Q: The target is YdaF, a ribosomal N-acetyltransferase from Microbulbifer: MNPDGFEGRLPEIPGDSLHLRWLEPADLPALRAIFGDPEIVRFMAVSCLHTDANAEAFLLSILEGFISGNLYQWGVEFQGEIVGTCTLAQIDRDNRRAELGFALARSFHGRGLMGRAVPLLLDFAFGRLGLHRIEADVDPRNLASLKLLEKLGFRHEGVLRDRWLEADGFQDSVMLGLLRREWRGHD

The starting design is a 67-residue minibinder: MLSKKEKKEQEKWNEEFLKELESLTALLDAGKPTEEQAEKFKEVFKRLMDDDPDYRKIVEKHDEERN

Computed backbone of the complex, before any changes:
């Protein structure tokens, strides 16, 4: 039983030019194309998808996260294609917070798509889920994500030094946060 | 075939899958999935088992260690 009362799947979150929708097995090729790109996964906690089996295992983790209520991952559909994902991870209902994640296929970069997609998720998180705080943990080299989050009103809250061990060494985390009362005058 | 770097990432993927398998097993033992959700899991899980013998071996080892 899903803790938020969703039946079998995440609800669609509609938008003007794109929307967030539940991922299905038919989306496995899109997921592999997005997360099989080393530049896309470079700053993410997900390992690169090198095989169809990797993509299948990835989808299983999404289904498991939904059932447990710990991870909600939507596909970003634009012009009939899944071009990215938007994610609430580490959902903590007792403290009313979650961590934001997002990815966009490289061929769709520079078109403002995540600047349109992430607000849809934030509206859902602060509204439907009743969350109070959304966090982001961003590699300091990921300038595009930092700029997007700052533009959306996320506040820089600090740096956790050497938080992750990556292939090229230890990496810092830039920590950002957004409160419900700060989002579009919500509350 | 996979490069040396890609083989290392596949090993990391296998480790991550084992952690997810343990979480899934705990959910199933607690009766958390609905029948519809369990059928969706079975569909994707069957594809994975058919597509990759290494993941099949991971599952088989996991099931043996539970017994």
């Amino acid at each position: 039983m899903n803790p938020d009362g969703f039946e079998g799947r995440l609800p669609e979150i509609p938008g003007d030019s794109l929307h967030l929708r539940w991922l299905e097995p038919a989306d496995l090729p899109a997921l592999r194309a997005i997360f099989g790109d080393p530049e896309i996964v470079r700053f993410m906690a997900v390992s690169c998808l090198h095989t169809d089996a990797n993509a299948e295992a990835f989808l299983l983790s999404i289904l498991e996260g939904f059932i447990s209520g710990n991870l909600y991952q939507w596909g970003v559909e634009f012009q009939g294609e899944i071009v990215g994902t938007c994610t609430l991870a580490q959902i903590d209902r007792d403290n009313r917070r979650a961590e934001l994640g997002f990815a966009l296929a490289r061929s769709f970069h520079g078109r403002g798509l995540m600047g349109r997609a992430v607000p849809l998720l934030l509206d859902f998180a602060f509204g439907r889920l009743g969350l109070h705080r959304i966090e982001a943990d961003v590699d300091p080299r990921n300038l595009a994500s930092l700029k997007l989050l700052e533009k959306l009103g996320f506040r820089h809250e600090g740096v956790l030094r050497d938080r992750w061990l990556e292939a090229d060494g230890f990496q810092d985390s830039v920590m950002l946060g957004l409160l419900r009362r700060e989002w579009r005058g919500h509350d | 075939m996979l490069s040396k770097k890609e083989k290392k990432e596949q090993e990391k993927w296998n480790e991550e899958f084992l952690k997810e398998l343990e979480s899934l097993t705990a959910l199933l033992d607690a009766g958390k999935p609905t029948e519809e959700q369990a059928e969706k899991f079975k569909e994707v899980f069957k594809r994975l088992m058919d597509d990759d013998p290494d993941y099949r071996k991971i599952v088989e080892k996991h099931d043996e260690e539970r017994n």

How does it sit on the target?

A: Every structure and binding outcome here is computed, not measured. The binder's first helix runs along the target, from Trp13 against the target loop around Ser47 to Leu27 against target Ile67. Its second helix lays Phe41, Val44 and Leu48 along the target helix that includes Ala53 through Ile67. From the third, Tyr55 hydrogen-bonds to target Asn54.

Q: Does F41Y leave binding intact?

A: No, it is predicted to impair binding. Phe41 rests against target Leu63, Glu64 and Ile67. Tyrosine's hydroxyl may be unwelcome on that largely nonpolar patch, but the mutant cannot be placed reliably, so this is only an inference. Phe41 stays.

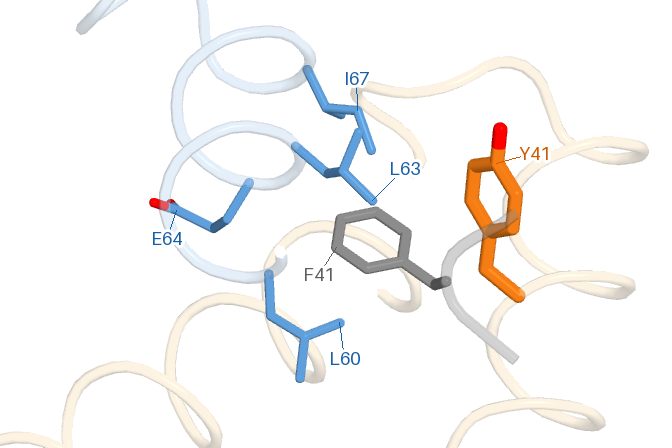
F41Y is overlaid on the earlier pose near target Leu63, Glu64 and Ile67, with the old side chain gray, the new one orange and target residues blue. These views use one predicted model apiece and draw its polar contacts as dashes; only those that persist from model to model count as bonds in the text.

Q: Say what Q10R does to the interaction.

A: It is expected to loosen it, so the starting design stands. Gln10, in the binder's first helix, hydrogen-bonds to target Asn54. With arginine, the binder's placement is too uncertain for contacts to explain the loss.

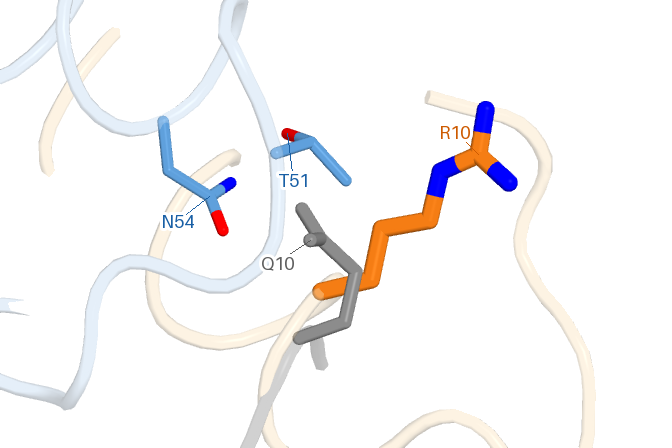
Q10R is overlaid on the earlier pose beside target Thr51 and Asn54.

Q: Is the binder improved by E20T?

A: It appears so, with a large predicted gain. Glu20, in the first helix, touches target Ser61 but sits near the similarly charged target Glu64. Threonine keeps the Ser61 contact and adds target Leu60, while binder Ser23 gains a hydrogen bond to Glu64. Relief of charge repulsion is a plausible cause. This becomes the best design so far.

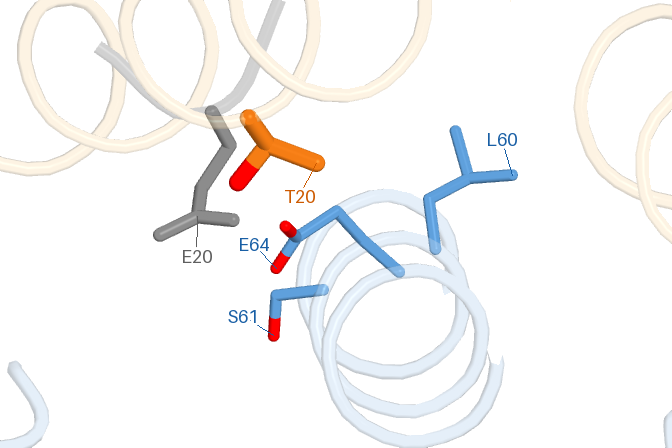
E20T is shown with target Leu60, Ser61 and Glu64.

Q: What's the likely effect of L27A with K32R?

A: A predicted loss in binding, so neither is kept. Leu27 lies against target Ile67, which alanine hardly reaches. At binder loop position 32, either residue makes the same backbone hydrogen bond with target Met1. Lost hydrophobic contact may be responsible, though the changes are not separated.

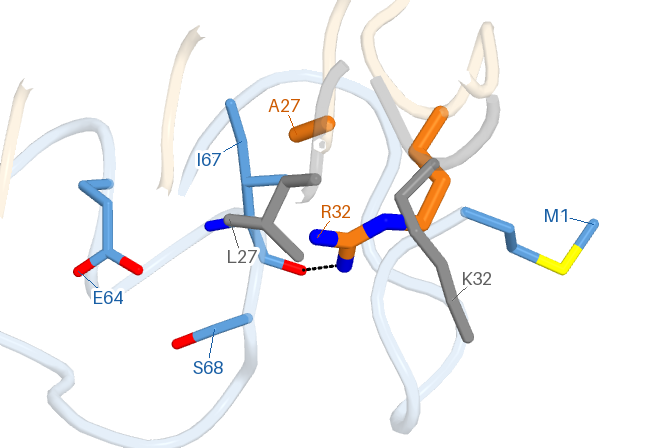
L27A and K32R appear with target Met1, Glu64, Ile67 and Ser68.

Q: Does binding survive L48A?

A: Yes, and it is predicted to improve greatly. Leu48, in the second helix, presses on target Ala53, Glu56 and Ala57. Alanine keeps only the backbone hydrogen bond to Glu56. Elsewhere, binder Leu24 gains target Leu60, and binder Phe41 trades Leu60 for target Leu63 and Ile67. A smaller side chain may let the helices settle together better. The best design so far now carries E20T and L48A.

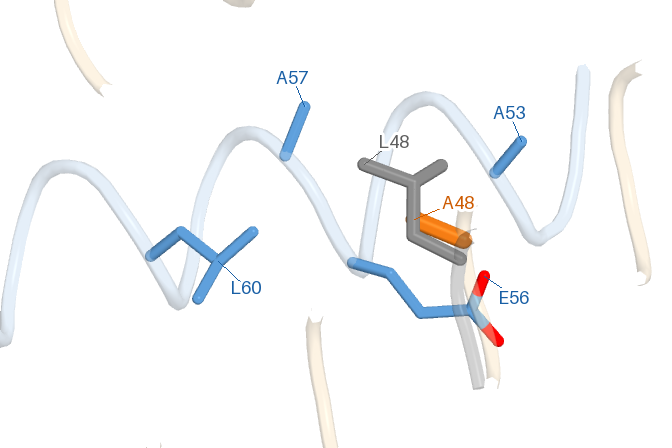
L48A is shown among target Ala53, Glu56, Ala57 and Leu60.

Q: What do W13F and F45L together do to the interaction?

A: Nothing notable; the modelled interaction holds. Trp13 hydrogen-bonds to the backbone of target Ser47 and Cys48. Phenylalanine, lacking the ring nitrogen, loses those bonds and no longer reaches target Val46, Ala57 or Phe58, but still lies against the loop. At binder position 45, in the second helix, leucine touches target Leu60 as phenylalanine does. Neither change is adopted.

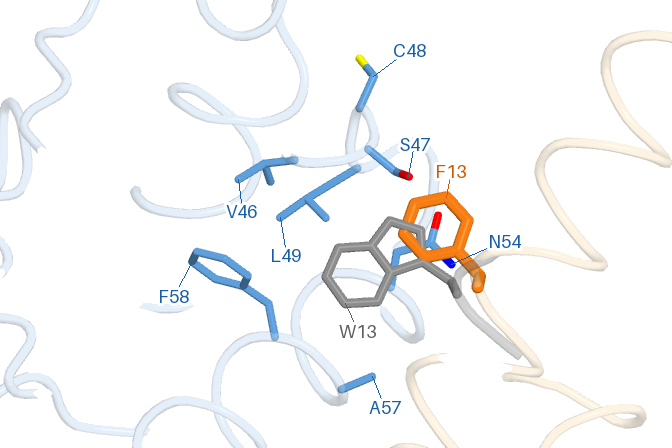
W13F is shown with target residues including Ser47, Cys48, Leu49 and Asn54.

Q: Is the binder improved by F17W with F45Y?

A: It appears not; predicted binding worsens sharply, and both are dropped. Phe17, in the first helix, touches target Ala57, and tryptophan extends to target Leu60 as well. Binder Tyr45 only grazes Leu60. Extra bulk or a poorly accommodated hydroxyl could disturb this nonpolar patch, but neither change can be blamed alone.

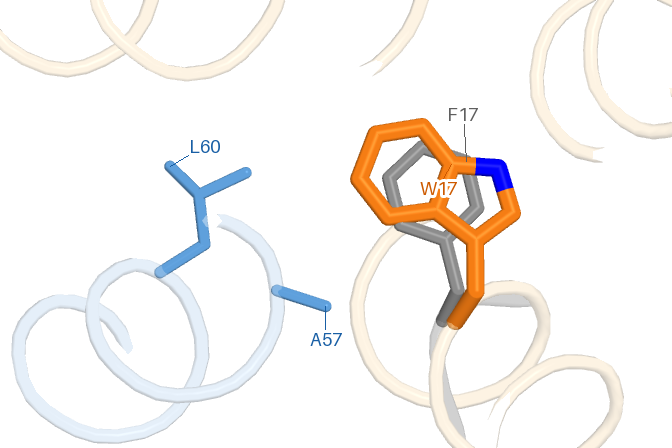
F17W appears beside target Ala57 and Leu60.

Q: What should I expect from K40M with F45L?

A: A predicted gain in binding. Lys40, in the second helix, forms a salt bridge with target Glu24 and touches target Pro25 and Leu63. Methionine gives up the bridge but adds target Trp22 and Leu59, a hydrophobic setting that plausibly suits its flexible, uncharged chain. Binder Leu45 scarcely meets target Leu60, and binder Glu36 gains a salt bridge to target Arg9. The credit belongs to the pair, and both join the best design so far.

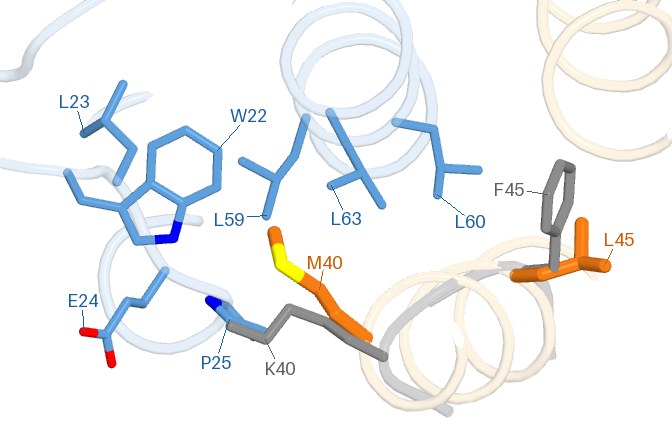
K40M and F45L are shown with target residues including Trp22, Pro25, Leu59, Leu60 and Leu63.

Q: Does Q10R with Y55F leave binding intact?

A: Yes, predicted binding is essentially untouched. Binder Gln10 and Tyr55 both lose their hydrogen bonds to target Asn54. Arginine finds no lasting partner, while phenylalanine stays against target Ala53 and Ala57. The earlier penalty for Q10R therefore seems to depend on the surrounding sequence. The pair is not kept.

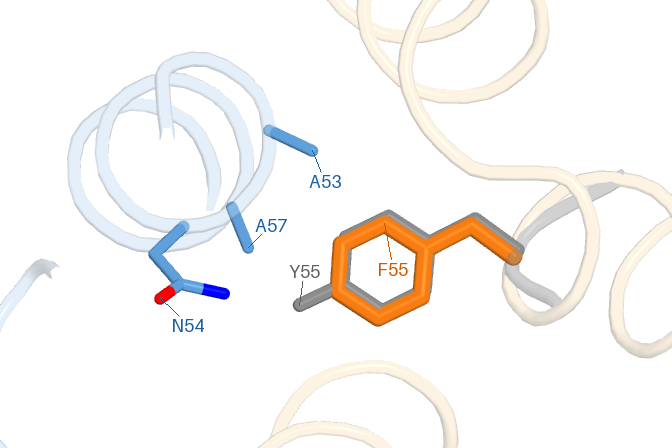
Y55F is shown with target Ala53, Asn54 and Ala57.

Q: Say what E11D with W13K does to the interaction.

A: Little is predicted to change, and neither is carried forward. Binder position 11, in the first helix, has no stable target contact either way. Lys13 covers less of the target than tryptophan but still hydrogen-bonds to the backbone of target Ser47 and Cys48. Together with the phenylalanine mutant, this suggests that tryptophan is replaceable here.

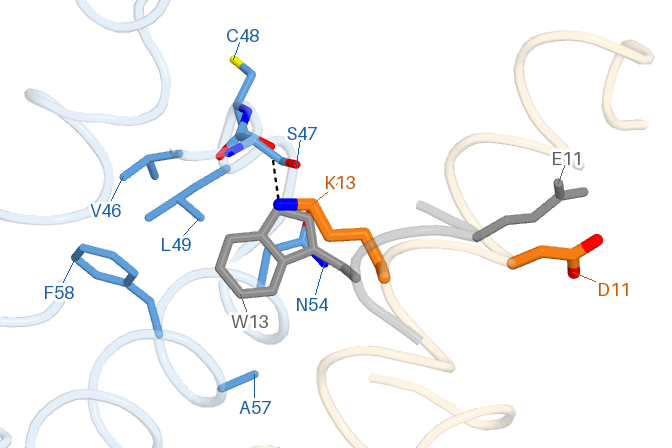
W13K and E11D appear with target residues including Ser47, Cys48 and Asn54.

Q: Does D52V make a better binder?

A: It appears not; computed binding worsens. The binder's Asp52 sits in a loop and touches target Ala53, as does valine. Other contacts shift, with binder Tyr55 losing its hydrogen bond to target Asn54 and binder Thr20 leaving target Ser61. Aspartate often stabilizes the turn into a helix, and branched valine may distort it. The aspartate stays.

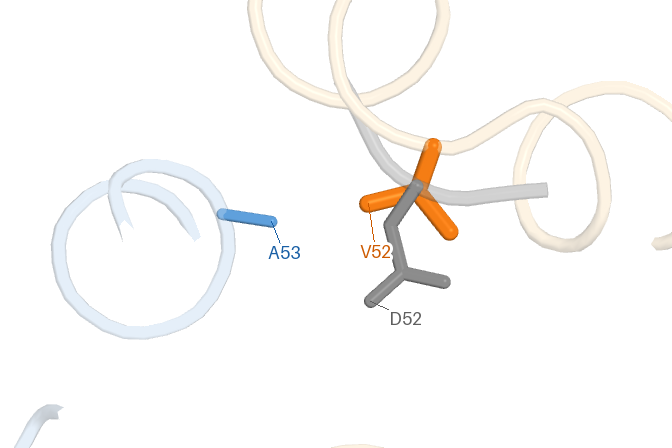
The binder's D52V is shown beside target Ala53.

Q: What's the likely effect of Y55F alone?

A: No real change is predicted. Removing the hydroxyl costs the hydrogen bond to target Asn54, but the ring still covers target Ala53 and Ala57. That bond seems dispensable, although the best design so far retains tyrosine.

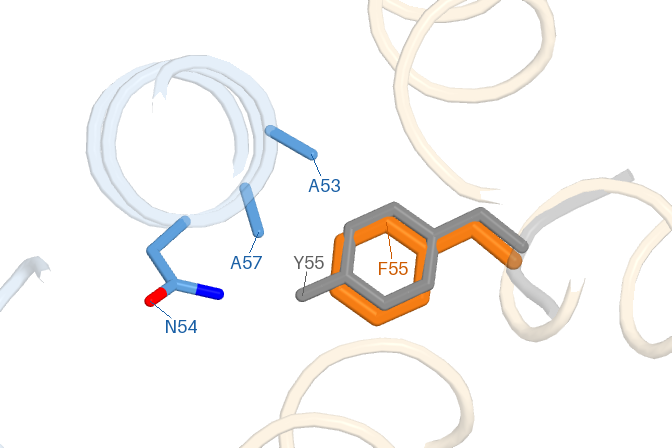
Y55F alone appears against target Ala53, Asn54 and Ala57.

Q: Does R47F leave binding intact?

A: Yes, it is modelled as about the same. Arg47, in the second helix, leans on target Glu56, and so does phenylalanine. This suggests that the position supplies surface contact more than charge attraction. Arginine remains.

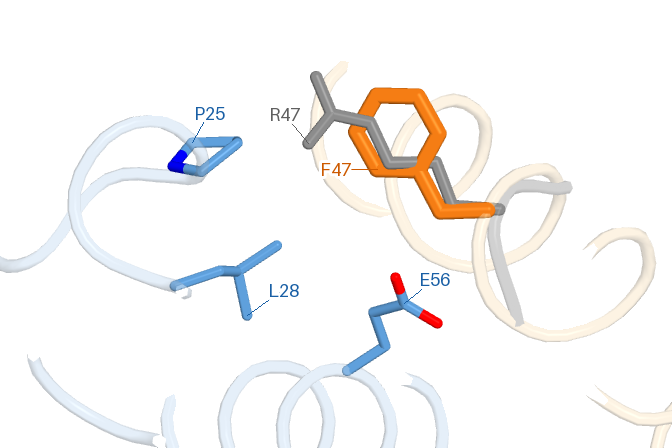
R47F is shown with target Pro25, Leu28 and Glu56.

Q: What does Y55S do to the interaction?

A: It is predicted to loosen it, so Tyr55 stays. Serine loses the contacts with target Asn54 and Ala57 and only brushes target Ala53. Since phenylalanine is tolerated, the ring lying over those small alanines is probably what matters.

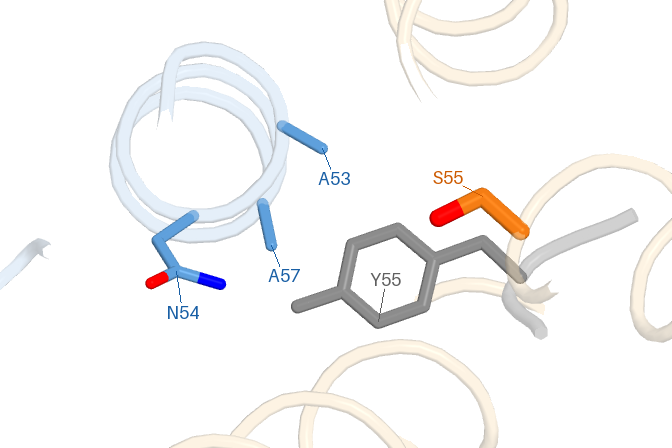
Y55S appears near target Ala53, Asn54 and Ala57.

Q: Is the binder improved by E36D?

A: It appears not; predicted binding stays level, and the change is set aside. In the second helix, the shorter aspartate loses Glu36's salt bridge to target Arg9. That bridge apparently contributes little, perhaps because water competes for both charges.

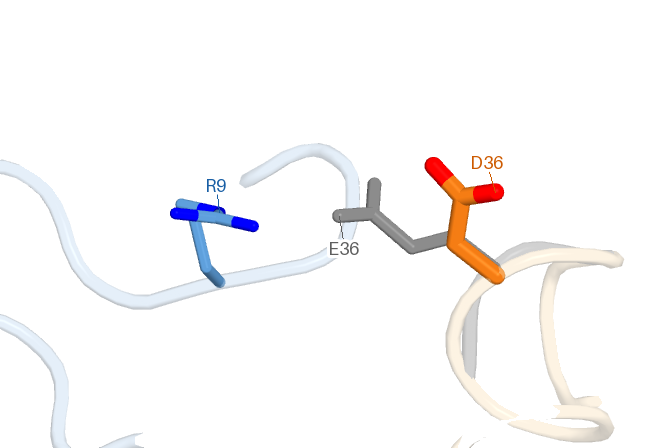
E36D is shown with target Arg9.

Q: What's the likely effect of Q10G?

A: No real change is expected, and Gln10 is retained. Glycine has no side chain to hydrogen-bond with target Asn54, so that bond again looks optional in this design.

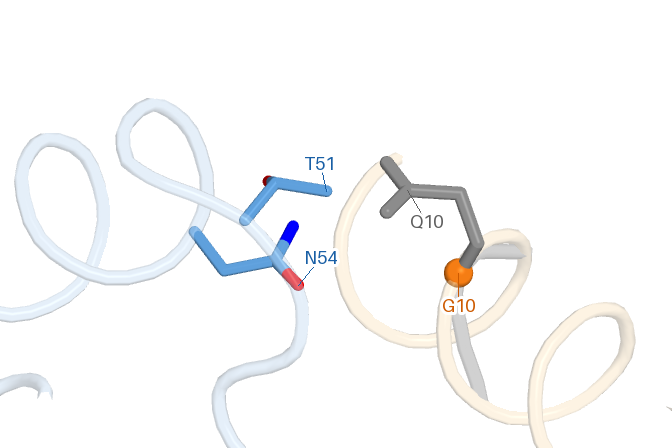
Q10G appears beside target Thr51 and Asn54.

Q: Which design comes out best overall?

A: The one carrying E20T, K40M, F45L and L48A, which is predicted to bind far better than the start and has a confidently modelled interface: MLSKKEKKEQEKWNEEFLKTLESLTALLDAGKPTEEQAEMFKEVLKRAMDDDPDYRKIVEKHDEERN

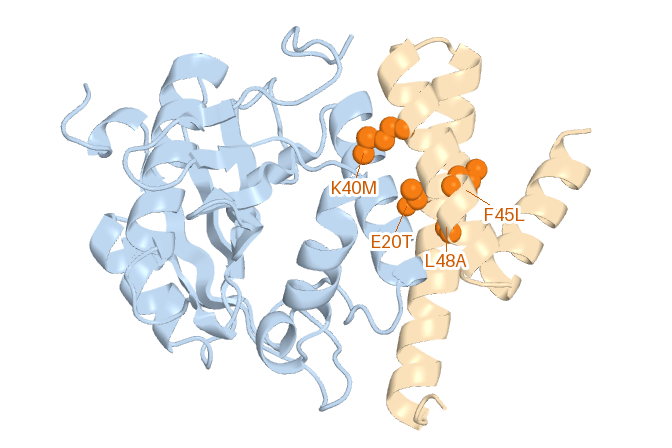
The whole complex shows the target in pale blue and the binder in pale orange, with the E20T, K40M, F45L and L48A side chains as orange spheres.

Q: What does this target want from a binder?

A: The predictions favor close, mostly nonpolar contact along the target helix from Ala53 to Ile67. The largest gains come from a small, neutral threonine at binder position 20, near target Glu64, and alanine at binder position 48, near target Glu56. They also favor an aromatic ring at binder position 55, phenylalanine at 41, aspartate at 52, and Met40 paired with Leu45, the methionine facing the target's patch around Trp22 and Leu59. Binder positions 13, 36 and 47 tolerate the replacements tried, as does 10 in the improved design.

On the binder, the predictions argue against a negative charge at 20, leucine's bulk at 48, tyrosine at 41, valine at 52 and serine at 55. Shrinking Leu27 and enlarging the rings at 17 and 45 also look unfavorable, though that evidence comes only from paired changes.